Q: What surface does this minibinder cover on its target, a DUF3889 domain-containing protein from Ammoniphilus?

Target: MKNSPRFFPRTFLTCLLLIFVFTQSIYAQEQEPDYAKWGEAAIAEVKKQYPESQETDYEYLGRKRVSQTESQDTFEFRVTTGGQKKLVRAYVSFHPQTNKLVRVRLTEVQP

Starting binder: SEQERALRLLRRIDEIIRRYGVKPGRVVRRLVEAYEAGRLRPPTERERKNIPFVYAHLKRKLA

A model of the two together, with the target as the first chain:
């Protein structure tokens, strides 16, 4: 029985590469939640005020509307600084229609 | 659905943890442990919101 080598067409390999690239694009285009950027702002502020903290245990606590022009996302961090564990809340205020950052405020909770 | 999306992202987080050894926050870490043990219950609203936040943050760390 003669086994003709199947031409492994460049179109097939090209299609596999395009499917792989397309799959990567779909995962990269998985919509991150809008509060992810506020979380990064909170993380940056925690690193700024607690520069000795090397590992941060973090949690998103939710959103509340403060007014028609201000919403607030709250994040909570467990930091270790000076050998002490501290619980820090970050309140990220933003304008809900423009998506502009208004302020980031950190508060230590549970001394 | 929101639950299906949360489970999909949790699976991706599990893959990132296993490959790169990064540690997410306690909420998502407990969910990953339950997922690996086959004991995952439907996540709460708070848990569902933390999953995509952690995924986005881990992706940024690895980029």
């Amino acid at each position: 029985m003669k086994n003709s080598p199947r031409f492994f067409p460049r179109t097939f390999l090209t299609c596999l590469l395009l499917i792989f690239v397309f799959t990567q694009s779909i995962y990269a285009q998985e919509q991150e939640p809008d509060y992810a950027k506020w979380g990064e702002a909170a993380i940056a502020e925690v690193k700024k005020q607690y520069p000795e903290s090397q590992e941060t245990d973090y949690e998103y606590l939710g959103r509340k509307r403060v007014s028609q022009t201000e919403s607030q996302d709250t994040f909570e961090f467990r930091v270790t600084t000076g050998g002490q564990k501290k619980l820090v809340r970050a309140y990220v205020s933003f304008h809900p229609q423009t998506n502009k950052l208004v302020r980031v405020r950190l508060t230590e909770v549970q001394p | 659905s929101e639950q299906e999306r949360a489970l999909r992202l949790l699976r991706r987080i599990d893959e990132i943890i296993r490959r790169y050894g990064v540690k997410p926050g306690r909420v998502v870490r407990r969910l990953v442990e339950a997922y690996e043990a086959g004991r995952l219950r439907p996540p709460t609203e708070r848990e569902r919101k933390n999953i995509p936040f952690v995924y986005a943050h881990l992706k940024r760390k690895l980029a």

A: It covers an aromatic patch where a helix meets the strands, including target Tyr35, Tyr58, Tyr60 and Phe75. Acidic residues such as Glu30, Glu32, Glu40, Asp57 and Glu59 surround it. Every structure and outcome here is computed, and none is measured.

Q: Binder Ala56, in helix 3, rests against target Glu32. On the predictions, would you keep Ala56Lys or drop it?

A: Drop it; predicted binding suffers badly. No reliable binding pose emerges. Lysine complements the nearby charge, but may be too long for this spot.

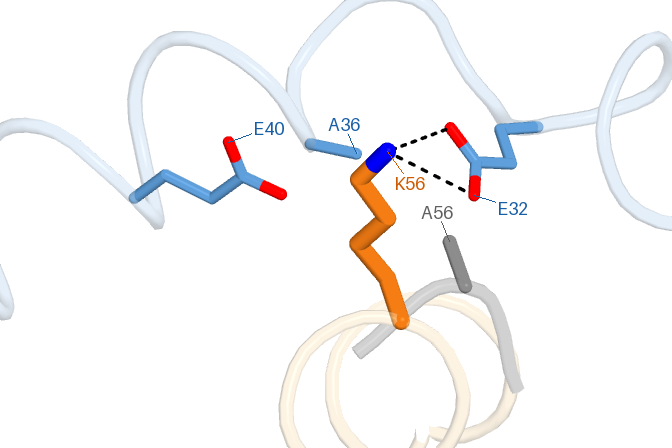
Ala56Lys near target Glu32, Ala36 and Glu40, with the old side chain gray, the new one orange and target residues blue. The close-ups each come from a single predicted structure, whose polar contacts are dashed; the text follows the consensus of the predictions, so the two can differ.

Q: Binder Arg46, in helix 3, forms a salt bridge with target Glu59. Is Arg46Met predicted to be better, worse or equivalent?

A: Far worse, with no dependable placement on the target. Methionine cannot form the salt bridge, though that alone may not explain the result.

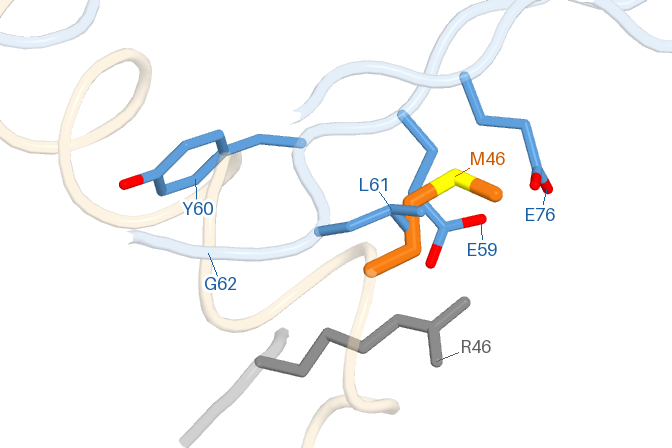
Arg46Met laid onto the earlier pose, near target Glu59, Tyr60 and Leu61.

Q: Binder Arg26, in helix 2, meets target Asp57 through a salt bridge and a backbone hydrogen bond, and also lies against target Arg78. Is Arg26Asp likely to harm binding?

A: Yes, severe harm is predicted. The complex becomes uncertain. Aspartate might suit Arg78, but it probably repels Asp57.

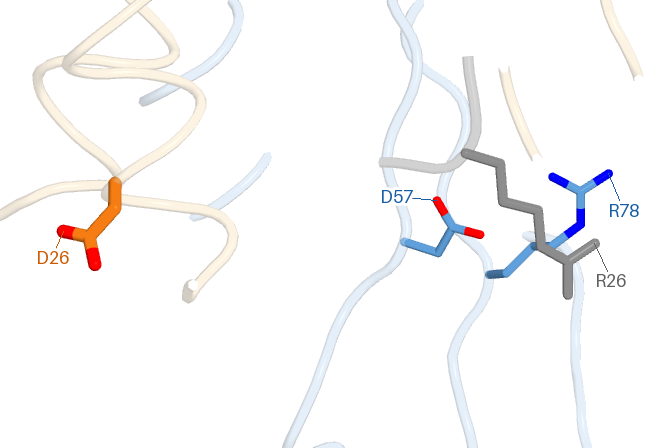
Arg26Asp laid onto the earlier pose, beside target Asp57 and Arg78.

Q: Binder Gly25, in the loop before helix 2, grazes target Asp57 and Tyr58. Can I order Gly25Pro without expecting to lose binding?

A: Yes, predicted binding improves, and this becomes the reference, the best design so far. Proline packs against Tyr58. Its ring probably adds nonpolar contact while stiffening the loop.

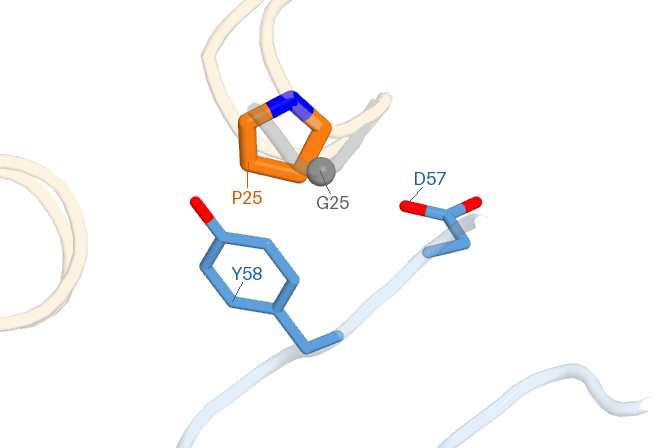
Gly25Pro beside target Asp57 and Tyr58.

Q: Binder Pro24, next door, has no lasting contact with the target. Keep Pro24Val or drop it?

A: Keep it; predicted binding improves greatly, making this the reference. Valine makes no lasting contact either, but binder Arg46 now packs against target Glu59, and binder Phe53 against target Ala36. Replacing one of two consecutive prolines may let the binder settle better.

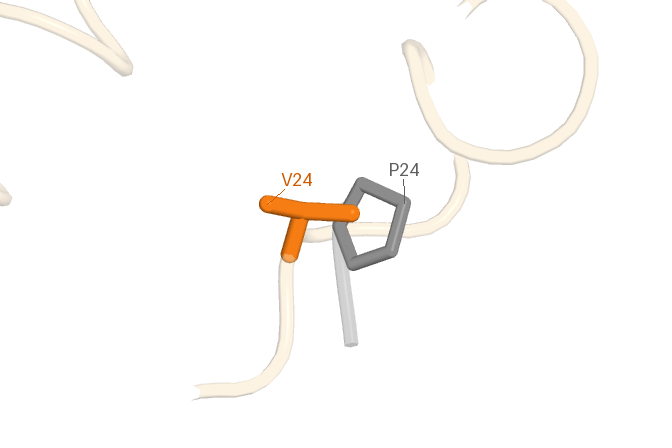
Pro24Val, with no target residue close enough to draw.

Q: In the reference, binder Pro25 sits against target Asp57 and Tyr58. How does Pro25Gln compare?

A: It is predicted to be a much worse binder, without a trustworthy pose. Flexible, polar glutamine presumably loses proline's compact fit and its restraint on the backbone.

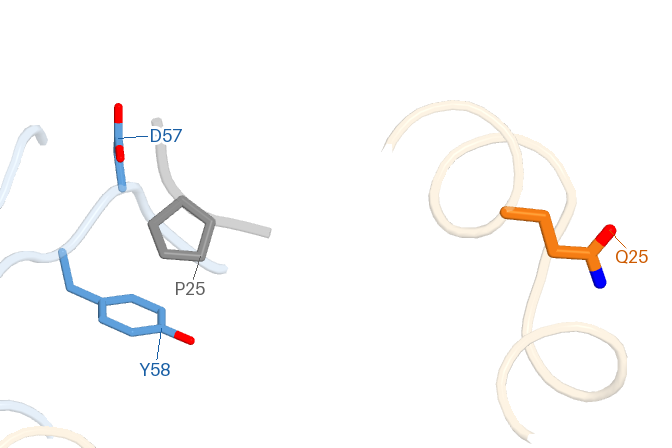
Pro25Gln laid onto the earlier pose, beside target Asp57 and Tyr58.

Q: Binder Val54, in helix 3, also touches target Tyr58. Is Val54Leu likely to be harmful?

A: Yes, predicted binding falls sharply. The binder finds no convincing position. Leucine is also hydrophobic, so its longer reach and different branching are the likely trouble.

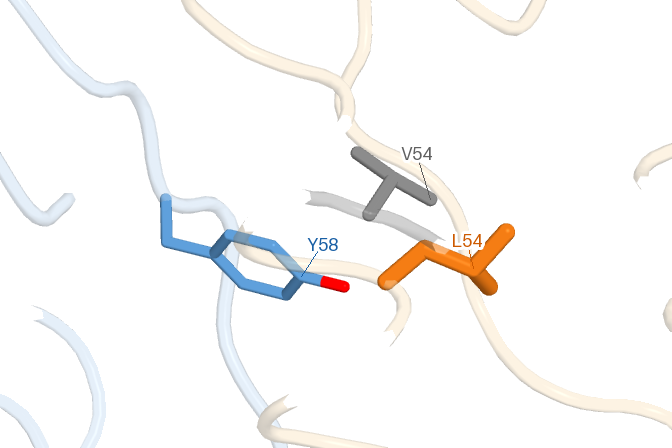
Val54Leu laid onto the earlier pose, beside target Tyr58.

Q: Binder Leu9, in helix 1, leans on target Glu30. Can I order Leu9Tyr without worry?

A: Yes, predicted binding holds steady, and the reference stands. Tyrosine hydrogen-bonds to the backbone of target Gln31, while binder Arg5 loses its bond there and binder Arg46 loses its packing on target Glu59. These changes may cancel.

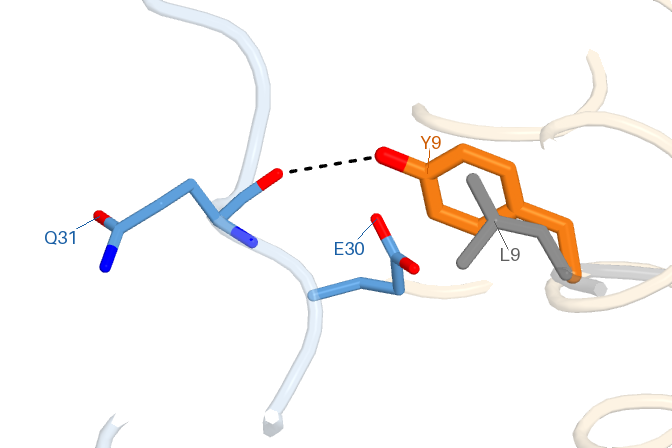
Leu9Tyr beside target Glu30 and Gln31.

Q: Binder Arg46 in the reference both packs against and forms a salt bridge with target Glu59. Keep Arg46Val or drop it?

A: Either way; predicted binding hardly shifts, so arginine stays. Valine only brushes Glu59, suggesting the salt bridge is dispensable here. Methionine was tried before the loop mutations, and the contacts do not explain why it fared so differently.

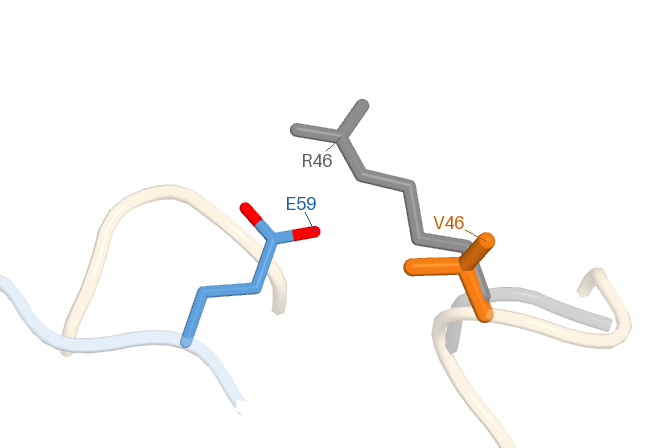
Arg46Val beside target Glu59.

Q: Binder Leu7, in helix 1, makes no regular contact with the target. Is Leu7Arg better, worse or equivalent?

A: Equivalent in predicted binding, so leucine stays. Arginine does not engage the target either, which probably leaves its charge little to offer.

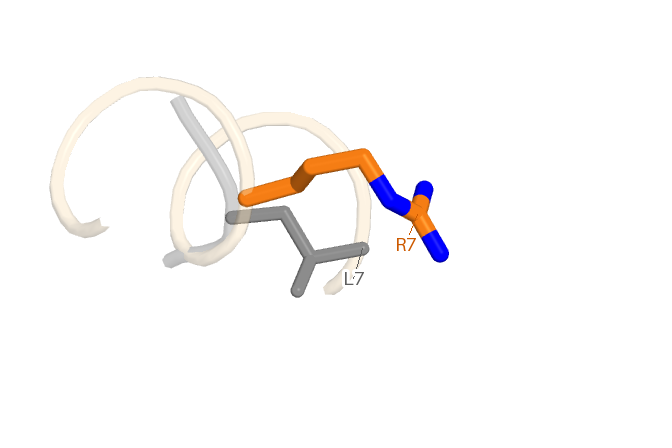
Leu7Arg, with no target residue near enough to show.

Q: Binder Arg8, in helix 1, forms a salt bridge with target Glu30. Is Arg8Glu likely to hurt binding?

A: No, it is predicted to be neutral, and the reference is unchanged. The bridge disappears, as do binder Arg5's hydrogen bond to target Gln31 and binder Leu9's packing on Glu30. This edge of the interface seems to contribute little.

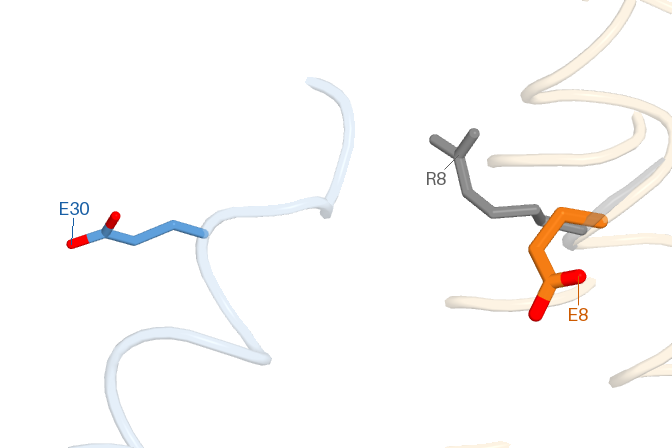
Arg8Glu near target Glu30.

Q: Binder Lys61, late in helix 3, packs against target Glu55 and forms a salt bridge with it. Is Lys61Tyr safe to order?

A: No, predicted binding drops, so lysine stays. Tyrosine makes no stable contact, and the binder shifts. Binder Phe53 gains target Glu59 and Phe77 but loses Ala36, binder Lys59 pairs with target Glu40, and binder Leu9 and Arg46 lose packing. Lysine may help hold the helix in register.

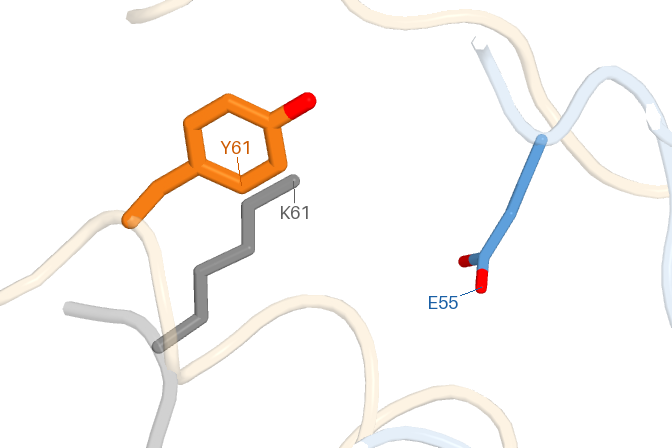
Lys61Tyr near target Glu55.

Q: Binder Asn50, in helix 3, lies against target Glu59 and Tyr60 and hydrogen-bonds to the Tyr60 backbone. Keep Asn50Trp or drop it?

A: Drop it; predicted binding suffers heavily. No credible pose remains. Tryptophan is probably too bulky to reproduce asparagine's close approach to the strand.

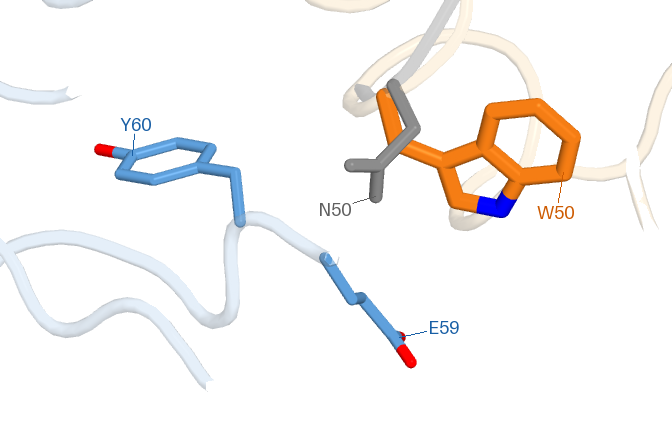
Asn50Trp laid onto the earlier pose, beside target Glu59 and Tyr60.

Q: Return to binder Arg8 and its salt bridge with target Glu30. How would you rate Arg8Asn?

A: Equivalent by prediction, so the reference stands. Asparagine loses touch with the target, while binder His57 gains a hydrogen bond to target Glu55. As with glutamate, the bridge appears optional.

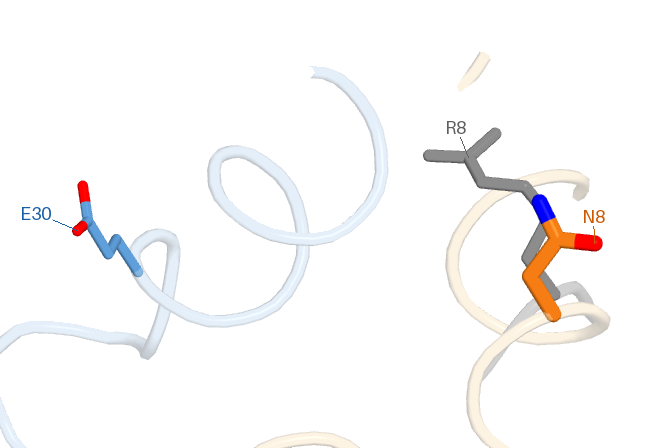
Arg8Asn near target Glu30.

Q: Consider binder Pro25 again, against target Asp57 and Tyr58. Is Pro25Phe likely to be harmful?

A: Yes, the predicted loss is large. As with glutamine, the pose is uncertain. Both results suggest that proline's compact shape and rigidity matter more than hydrophobicity alone.

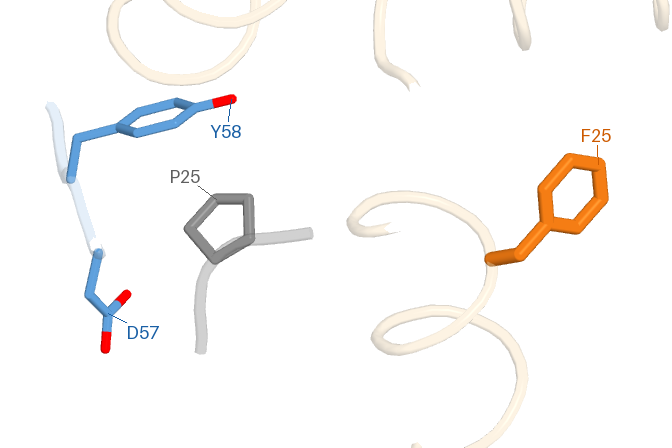
Pro25Phe laid onto the earlier pose, beside target Asp57 and Tyr58.

Q: Binder Arg12, in helix 1, just skims target Tyr27 and Glu30. Can I order Arg12Gln without expecting a loss?

A: Yes, predicted binding holds, though the reference keeps arginine. Glutamine has no persistent contact. Binder Lys49 gains packing on target Tyr60, while binder Ala56 loses it on target Glu32. Arginine's light touch probably adds little.

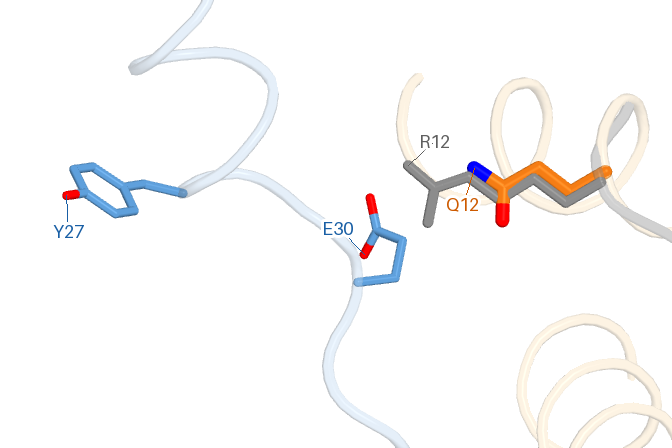
Arg12Gln near target Tyr27 and Glu30.

Q: Binder Lys49, in helix 3, hydrogen-bonds through its backbone to target Tyr35. Keep Lys49Leu or drop it?

A: Keep it; predicted binding improves, and it becomes the reference. Leucine retains that bond and packs against target Tyr35 and Tyr60, while binder Arg46 gains contact with target Leu61. A nonpolar side chain likely suits these rings better than a charged one.

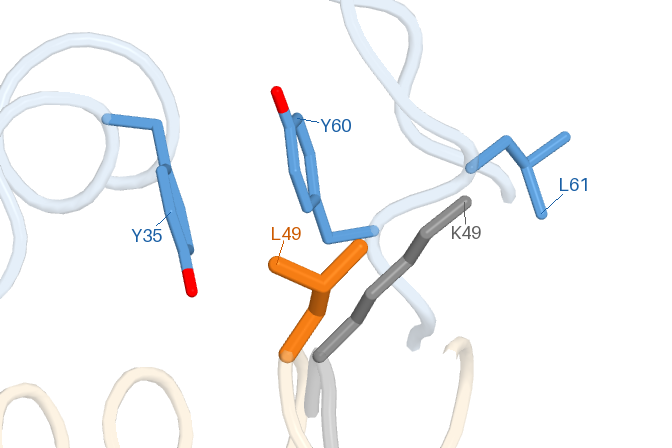
Lys49Leu beside target Tyr35, Tyr60 and Leu61.

Q: Binder Val27, in helix 2, rests on target Glu59. Is Val27Glu better, worse or equivalent?

A: Predicted binding is about the same, so valine stays. Glutamate does not stay in contact, perhaps avoiding the like charge. Binder Pro25 gains target Thr56, while binder Arg60 loses its salt bridge with target Glu40.

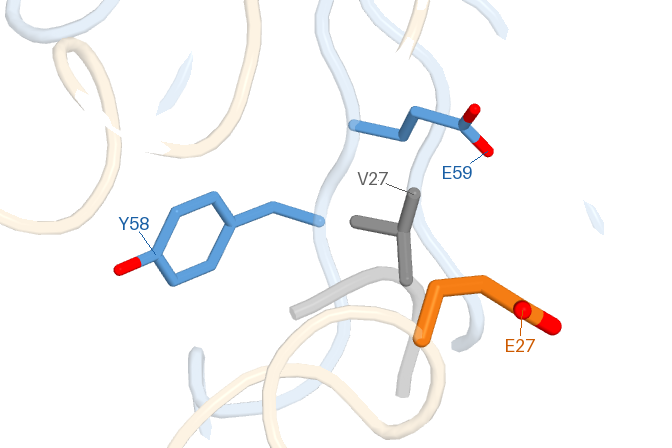
Val27Glu near target Tyr58 and Glu59.

Q: Which design is best overall?

A: The one carrying Pro24Val, Gly25Pro and Lys49Leu. It is predicted to bind far better than the start, with a confidently modelled interface.

Final binder: SEQERALRLLRRIDEIIRRYGVKVPRVVRRLVEAYEAGRLRPPTERERLNIPFVYAHLKRKLA

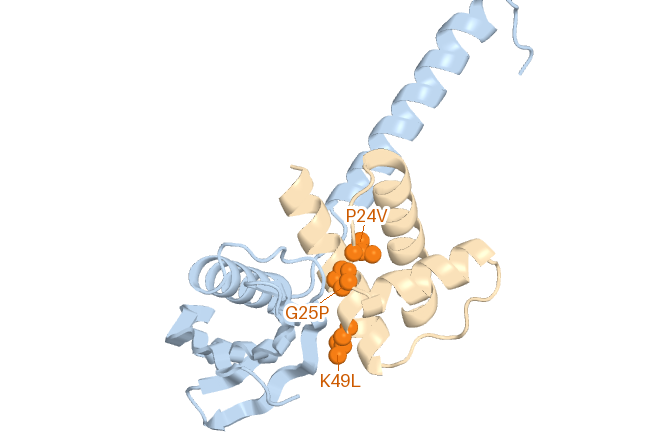
The final complex, with the target pale blue, the binder pale orange and side chains that differ from the start as orange spheres.

Q: What does this target want from a binder?

A: The predictions favor a close fit of helix 3 on the aromatic patch. Binder Phe53 sits at its center and His57 and Arg60 meet target Glu40, although none was mutated. Around them, the favored binder residues are nonpolar Leu49 against target Tyr35 and Tyr60, small polar Asn50 at the Tyr60 backbone, and compact Val54 and Ala56. The loop does best with Val24 followed by rigid Pro25 against target Tyr58.

Positive charge is favored at binder Arg26 and Lys61, opposite target Asp57 and Glu55. The tested helix 1 positions and position 27 are more forgiving, and position 46 gives mixed results. The predictions argue against larger side chains at binder positions 25, 50, 54 and 56, and against an acid at 26.